# Fitting a minibinder to a helical surface of a Leptonema protein

A protein surface that mixes greasy and polar groups poses an awkward problem: a binder has to cover the hydrocarbon without stranding polar atoms that were content in water. This site, on the putative pterin-4-alpha-carbinolamine dehydratase of Leptonema illini, was such a mixture. Its helices offered alanine, isoleucine and phenylalanine among several histidines, with acidic loops at the edges.

Target sequence: MKALTDSEIRAALTDLHGWRYEGGRLRAEFRFSDFAQAFGFMAHCAIHAEHLDHHPDWRNVYNRVEVELYTHDADSVTSRDLHLARLMSEAAALSLVHT

Starting 90-residue minibinder: NYLIKKLKGKKLNKKERKEVKKELRKLSTLEVDLEIALALAKKFIKEKEADPKASKERLERLKQMKKILIEILKIVREWKEEYREMLKNS

Computed backbone of the complex, before any changes:
Amino acid sequence: MKALTDSEIRAALTDLHGWRYEGGRLRAEFRFSDFAQAFGFMAHCAIHAEHLDHHPDWRNVYNRVEVELYTHDADSVTSRDLHLARLMSEAAALSLVHT
Amino acid sequence: NYLIKKLKGKKLNKKERKEVKKELRKLSTLEVDLEIALALAKKFIKEKEADPKASKERLERLKQMKKILIEILKIVREWKEEYREMLKNS
Repeated sequence: MKALTDSEIRAALTDLHGWRYEGGRLRAEFRFSDFAQAFGFMAHCAIHAEHLDHHPDWRNVYNRVEVELYTHDADSVTSRDLHLARLMSEAAALSLVHT
Repeated sequence: NYLIKKLKGKKLNKKERKEVKKELRKLSTLEVDLEIALALAKKFIKEKEADPKASKERLERLKQMKKILIEILKIVREWKEEYREMLKNS
């Protein structure tokens, strides 16, 4: 998988509110009302990740999910990371609508 | 579930009814998220079953995730029914 340029990544982030490009990685923090909401979000994202065979480096502390995306083979951000980031943002938006 | 154990069979006061309603809303939101995850798992399983080149190992992992989601949903729905009965009898 080919690494994206900084310009390509920054252009893509225009449409990905809440995501940052730092240290060669995409990073985001999602906050929910409680642990159940955070877990539901993670379960939704896990199905996408398994389907894409592309999994996030993430951690959950109660209502907070911290996410880091990159492509190991490229040691950088690729289109796979952007695709998963969009799906994760959509999953978070759906969770907030149903609360 | 602590709240169910504490309040099952009890006639609820106003504060307890508010707490039960709050927990019921949390479970309903979680249920929706899990139902979405389950629907996606079913969709992706069908796609992989129709693809003769799909990895059997990855298909089996999705099937296991689907099975786990079904079992979690059963528990969530059971807890929701307990809360609904508590509110109905109060």

All structures and binding effects here were computed, and none was measured.

At the start, the binder's second helix ran from Lys26, beside target Asp34, to Phe44, against target Ile47 and His51. Its third helix added Met65 and Leu69 around target Ile47, plus a salt bridge from Arg61 to target Glu50. A script chose the swaps, all in the binder. Each candidate was built on and compared with the best design so far, called the template.

1. Under R17I, K26N and D33H, predicted affinity went up. On the second helix, Asp33 had touched target Gly40 and hydrogen-bonded to Ser95. His33 kept both contacts, fitted its ring against target Phe41, His44, Ala91 and Leu94, and hydrogen-bonded to that histidine. Binder Asn26 bonded to target Ser33, Asp34 and Gln37, where lysine had bonded only to Gln37, while Ile17 made no lasting contact. Either His33 or Asn26 could explain the gain. All three swaps entered the template.

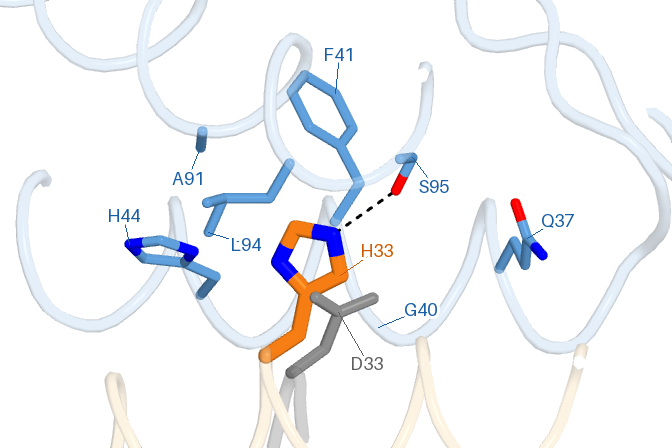
D33H, with the old side chain in gray, the new one in orange, and target residues including Gly40, Phe41, His44 and Ser95 in blue. Each close-up shows one of several predicted models, with close polar atoms joined by dashes; the description keeps to bonds found in a majority of the models.

2. Put simply, F44Y, K48H and R61M made the modelled binder stick less tightly. Met61 still lay against target Glu50 but had no charge to sustain arginine's salt bridge. That loss may have outweighed the new hydrogen bond from binder Tyr44 to target His48. The binder's own new His48 only grazed target His51.

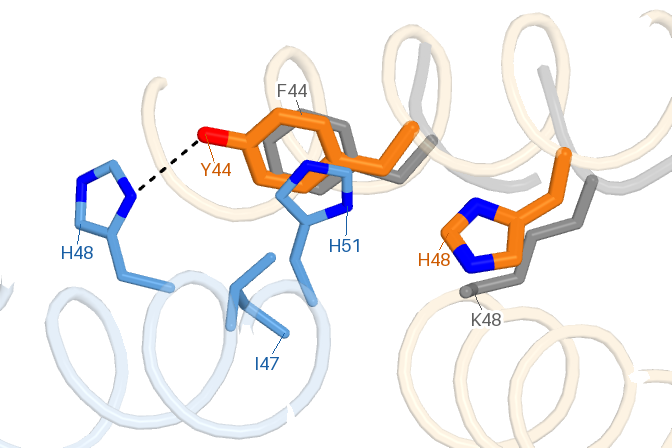
F44Y and K48H beside target Ile47, His48 and His51.

3. H33N, R58S and I70K rendered the binder less sticky in the prediction. The swaps removed the His33 ring and shortened Arg58, which had reached target Asp53 and the backbone of His51; binder Ile70 had made no regular contact. The candidate could not be placed reliably, so its new contacts were unknown.

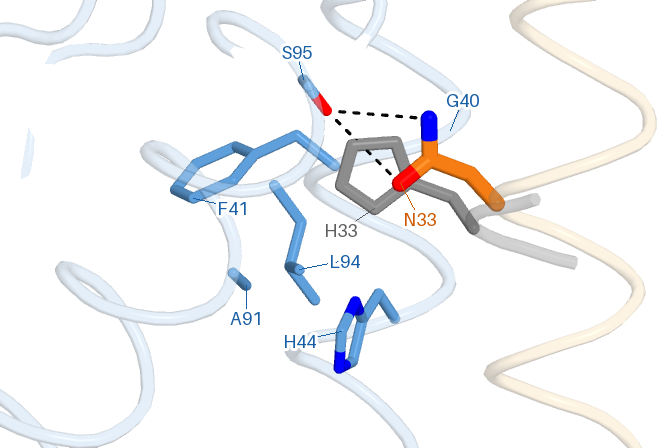
H33N with target Gly40, Phe41, His44 and Ser95.

4. The computed effect of T29N and H33T on binding was detrimental. Thr33 retained only target Gly40 from histidine's many neighbours, probably because it was too short to span the space. Asn29 merely brushed target Gln37, whereas threonine had rested on Gln37 and Ser95. Binder Asn26 also lost its hydrogen bonds to target Ser33 and Gln37.

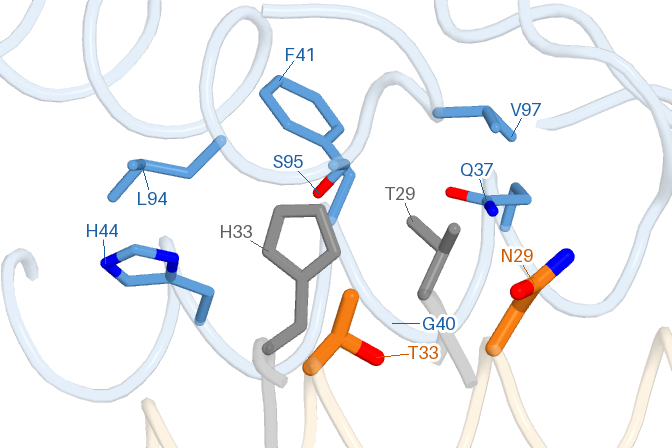
H33T and T29N near target Gln37, Gly40, His44 and Ser95.

5. In simulations of the complex, the R25H variant was predicted to bind about as favorably as the template. Arg25, on the second helix, had no stable partner, and histidine only skimmed target Gln37, apparently too lightly to matter. The swap was not kept.

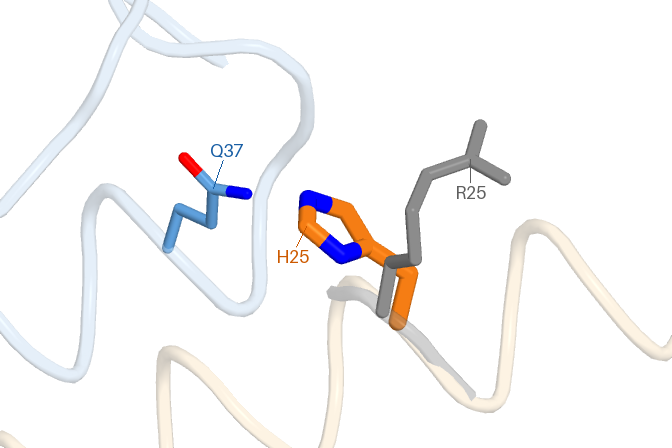
R25H next to target Gln37.

6. The binder with L30F and M65R was expected to bind far less avidly than the template. Leu30 had sat loosely by target Ala36, Phe39 and Gly40, while Met65 had covered target Ala46, Ile47 and Glu50. A charge on that largely nonpolar patch, or a rigid ring at position 30, could have been costly, but no trustworthy arrangement emerged to check either idea.

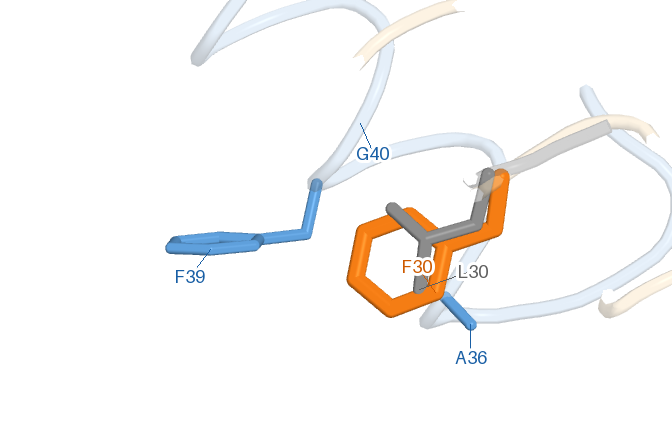
L30F with target Ala36, Phe39 and Gly40.

7. Under K5A, L30M and E78Q, predicted affinity held steady. Flexible Met30 settled against target Ala36 and Phe39, which leucine had hardly reached, and binder positions 5 and 78 stayed out of the interface. The closer fit brought no evident gain, and the template stood.

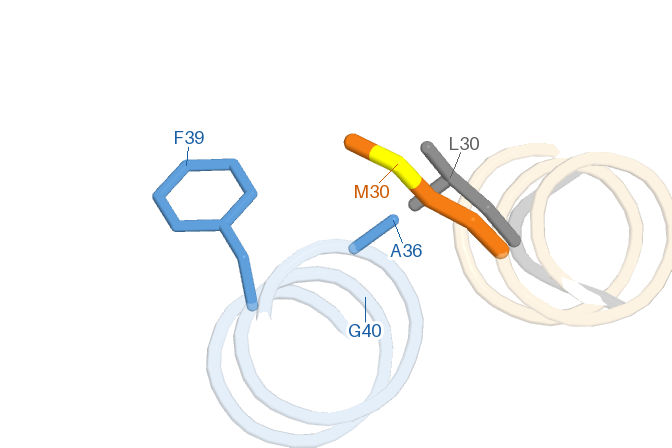
L30M with target Ala36, Phe39 and Gly40.

8. F44H, R58K and L62W made the modelled binder stick far less tightly. Phe44 had laid a nonpolar ring over target Ile47 and His51, Arg58 had bonded to the target backbone, and Leu62 had been at the fringe of target Ile47 and Glu50. A more polar ring at 44 or a bulky one at 62 might have disrupted this cluster, though the new complex was too uncertain to tell.

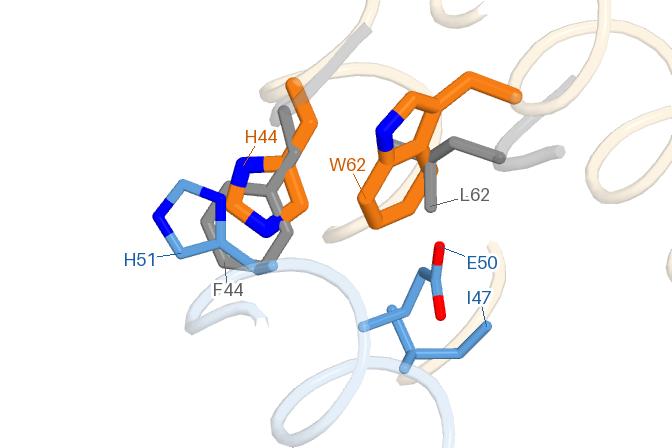
L62W and F44H around target Ile47, Glu50 and His51.

9. N26H, I36F and L62Q left the binder less sticky by prediction. They replaced the small amide that bonded to target Ser33, Asp34 and Gln37, enlarged the side chain resting on target His44, and made binder position 62 polar. Without a dependable structure, the loss could not be traced to any one change.

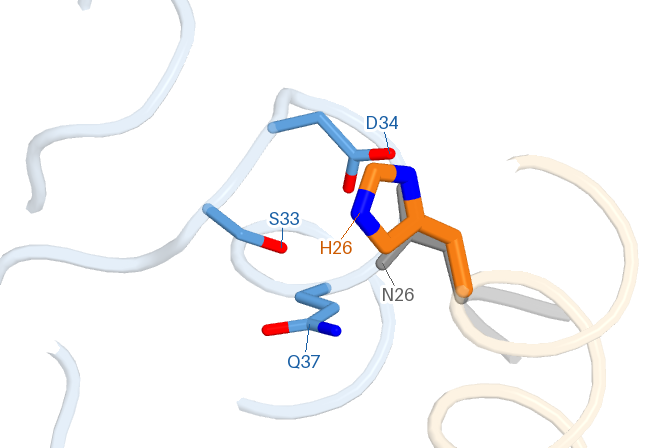
N26H beside target Ser33, Asp34 and Gln37.

10. The predicted effect of T29V, H33N and R58Q was detrimental. Val29 touched target Gln37 and His98, and Gln58 bonded to the backbone of target Glu50 and His51. Asn33 preserved the hydrogen bonds to target His44 and Ser95, yet gave up the ring's packing against Phe41, His44, Ala91 and Leu94. This suggested that hydrogen bonds alone were not enough at binder position 33.

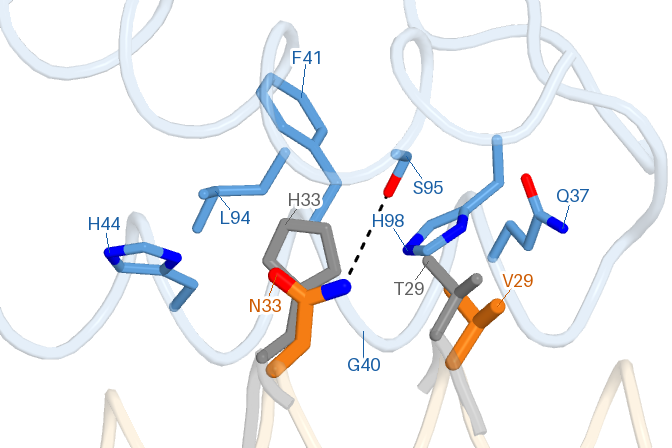
H33N and T29V among target Gln37, His44, Ser95 and His98.

11. In simulations, the variant with L30M and V32M was predicted to bind more favorably than the template. Met32 reached target Leu94 and His98, where the shorter valine had made no lasting contact, and Met30 again met target Ala36 and Phe39. Binder Thr29 also picked up target His98. Since candidate 7 had carried L30M without benefit, Met32 or the pairing seemed the likelier cause. Both swaps were carried forward.

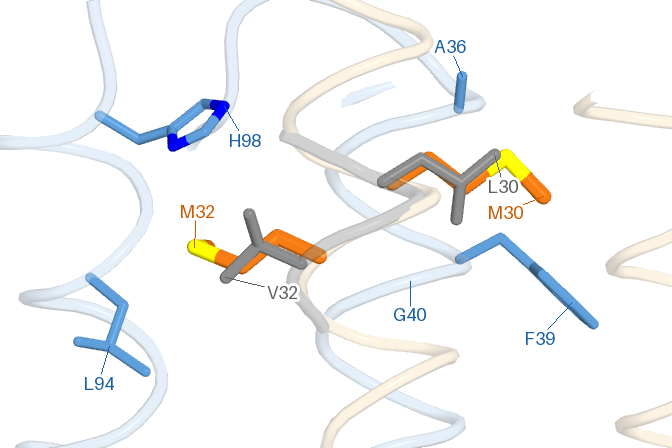
L30M and V32M with target Ala36, Phe39, Leu94 and His98.

12. The binder with T29V was expected to bind more avidly than the template. Valine has nearly threonine's shape, with a methyl in place of the hydroxyl. It gave up a hydrogen bond to target Gln37 but stayed nestled against Gln37, Ser95 and His98. Perhaps that bond had not repaid the cost of stripping water from the hydroxyl. Val29 joined the template, showing that a useful swap can turn up in a losing combination such as candidate 10.

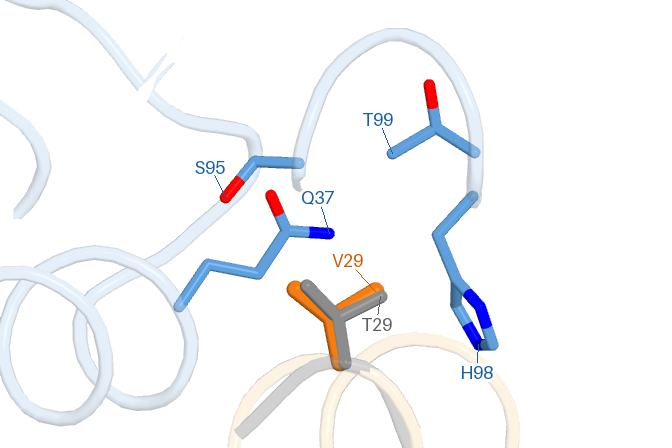
T29V among target Gln37, Ser95, His98 and Thr99.

13. Under L27H, R58Q and K80M, computed affinity rose. Gln58 kept arginine's hydrogen bonds to the backbone of target Glu50 and His51 but lost its salt bridge to Asp53. His27, like leucine, scarcely met target Ala36, and Met80 remained off the interface. Elsewhere, binder Ser28 gained a hydrogen bond to target His98, while Met30 slipped off target Phe39. These mixed changes did not clearly explain the gain. The template took all three swaps.

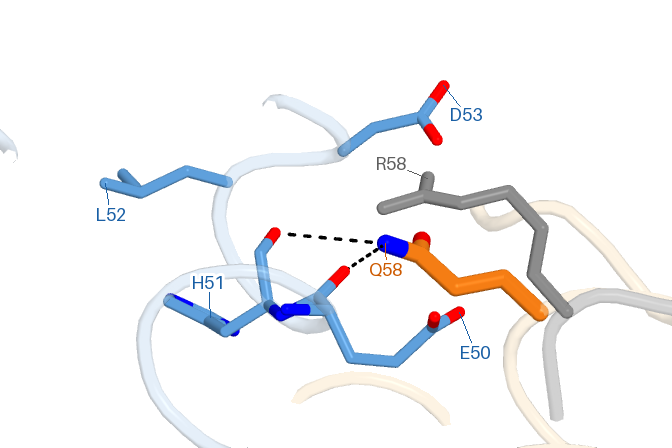
R58Q near target Glu50, His51, Leu52 and Asp53.

14. Put simply, S90A left the modelled binder sticking much as before. Neither serine nor alanine engaged the target from the binder's last position, and the swap was dropped.

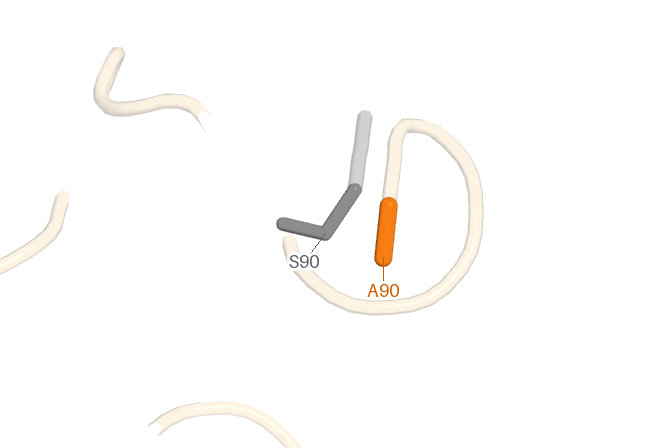
S90A, with no target residue close enough to draw.

15. E57G rendered the binder no more or less sticky in the prediction. Glycine can loosen a helix, but this third-helix position had no settled target contact either way, and no cost was apparent. Glu57 stayed.

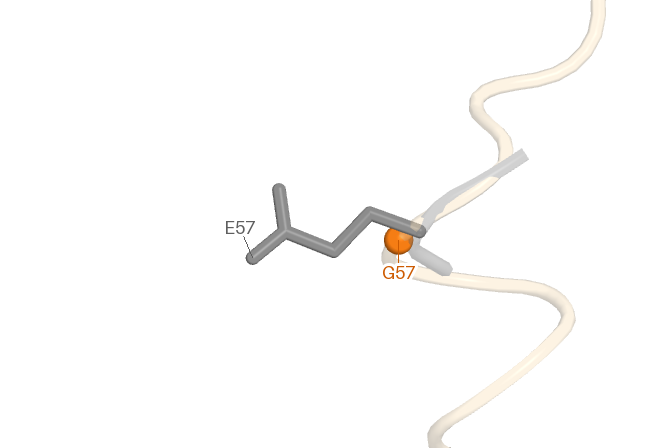
E57G, with no target residue near enough to appear.

16. The computed effect of V29D, H33S and I36T was severely detrimental. Asp29 hydrogen-bonded to target Gln37 but lost valine's packing, and little Ser33 held on only to target Gly40. Thr36 still touched target His44, while binder Asn26 lost its bonds to target Ser33 and Gln37. Small polar groups seemed a poor substitute for the close fit along this helix face.

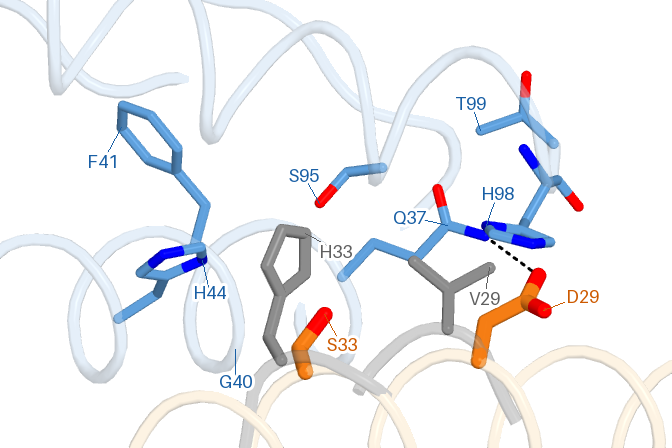
H33S and V29D with target Gln37, Gly40, His44, Ser95 and His98.

17. In simulations, the K5D variant was predicted to bind about as favorably as the template. The charge reversal fell on the first helix, where neither side chain had a steady target partner, which probably explained the indifference. Lys5 was retained.

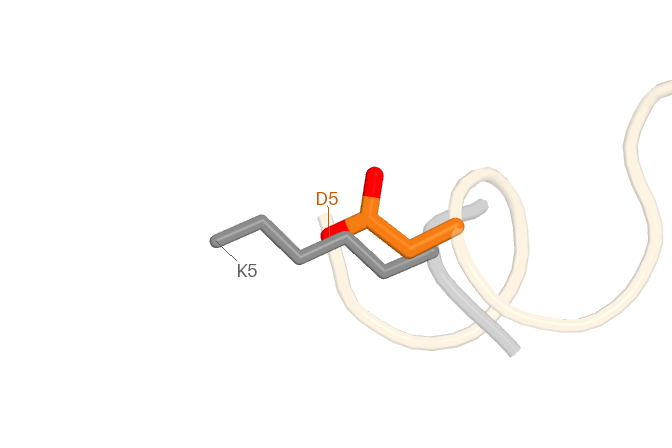
K5D, with no target residue in drawing range.

18. The binder with E23A was expected to bind about as avidly as the template. Alanine removed a negative charge close to target Asp34, and binder Met30 regained target Phe39. Any repulsion between the two acids may have been mild, perhaps screened by water. The template was unchanged.

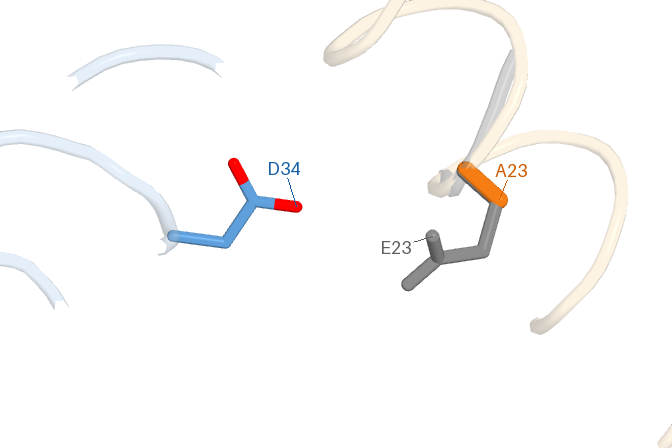
E23A beside target Asp34.

19. Under K18E, R25H and K88A, predicted affinity stayed level. His25 leaned on target His98, which arginine had not done, and binder Met30 recovered target Phe39. Binder positions 18 and 88 remained unengaged. As in candidate 5, histidine at 25 added contact without evident benefit, and the swaps were not adopted.

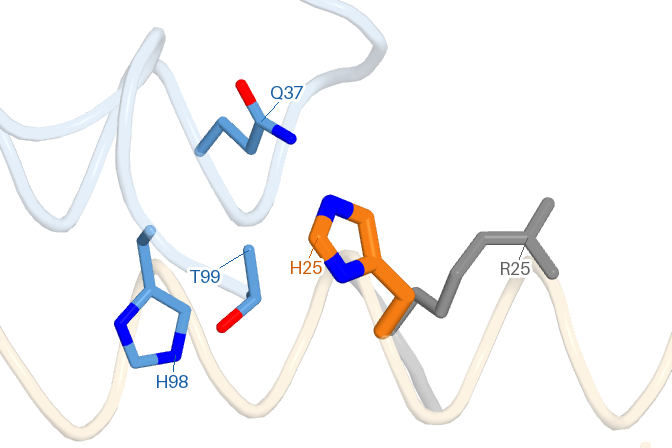
R25H near target Gln37, His98 and Thr99.

The best design overall was candidate 13, carrying R17I, K26N, L27H, T29V, L30M, V32M, D33H, R58Q and K80M. It was predicted to bind far better than the start, with a confidently modelled interface.

Final sequence: NYLIKKLKGKKLNKKEIKEVKKELRNHSVMEMHLEIALALAKKFIKEKEADPKASKEQLERLKQMKKILIEILKIVREWMEEYREMLKNS

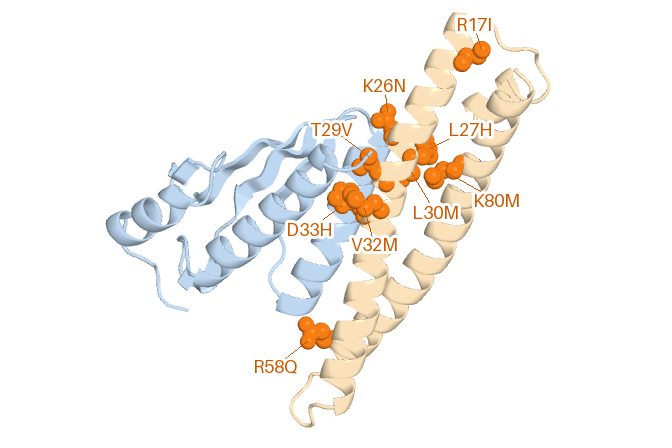
The whole final complex, with the target in pale blue, the binder in pale orange, and side chains that differ from the start as orange spheres.

The predictions favored a second helix that combined close packing with well-placed hydrogen bonds. At binder position 33, that meant histidine, whose ring fitted among target Gly40, Phe41, His44 and Ala91 while bonding to His44 and Ser95. Every candidate that replaced it with asparagine, threonine or serine fared worse, although each carried other swaps too. Position 29 preferred nonpolar valine to threonine, the only gain isolated to a single swap. The favored design also had a small amide at 26 for target Ser33, Asp34 and Gln37, and flexible methionines at 30 and 32, the first on target Ala36 and the second reaching Leu94 and His98.

At the other end, the favored design surrounded target Ile47 with nonpolar Ala41, Phe44, Met65 and Leu69, and paired positive Arg61 with target Glu50. Glutamine at 58 was enough to bond to the target backbone. On the evidence of combined swaps, the predictions argued against shrinking His33, putting a charge at 29 or 65, neutralizing Arg61, or bringing extra bulk and polarity into the cluster around target Ile47. They offered little reward for changes confined to positions away from the interface.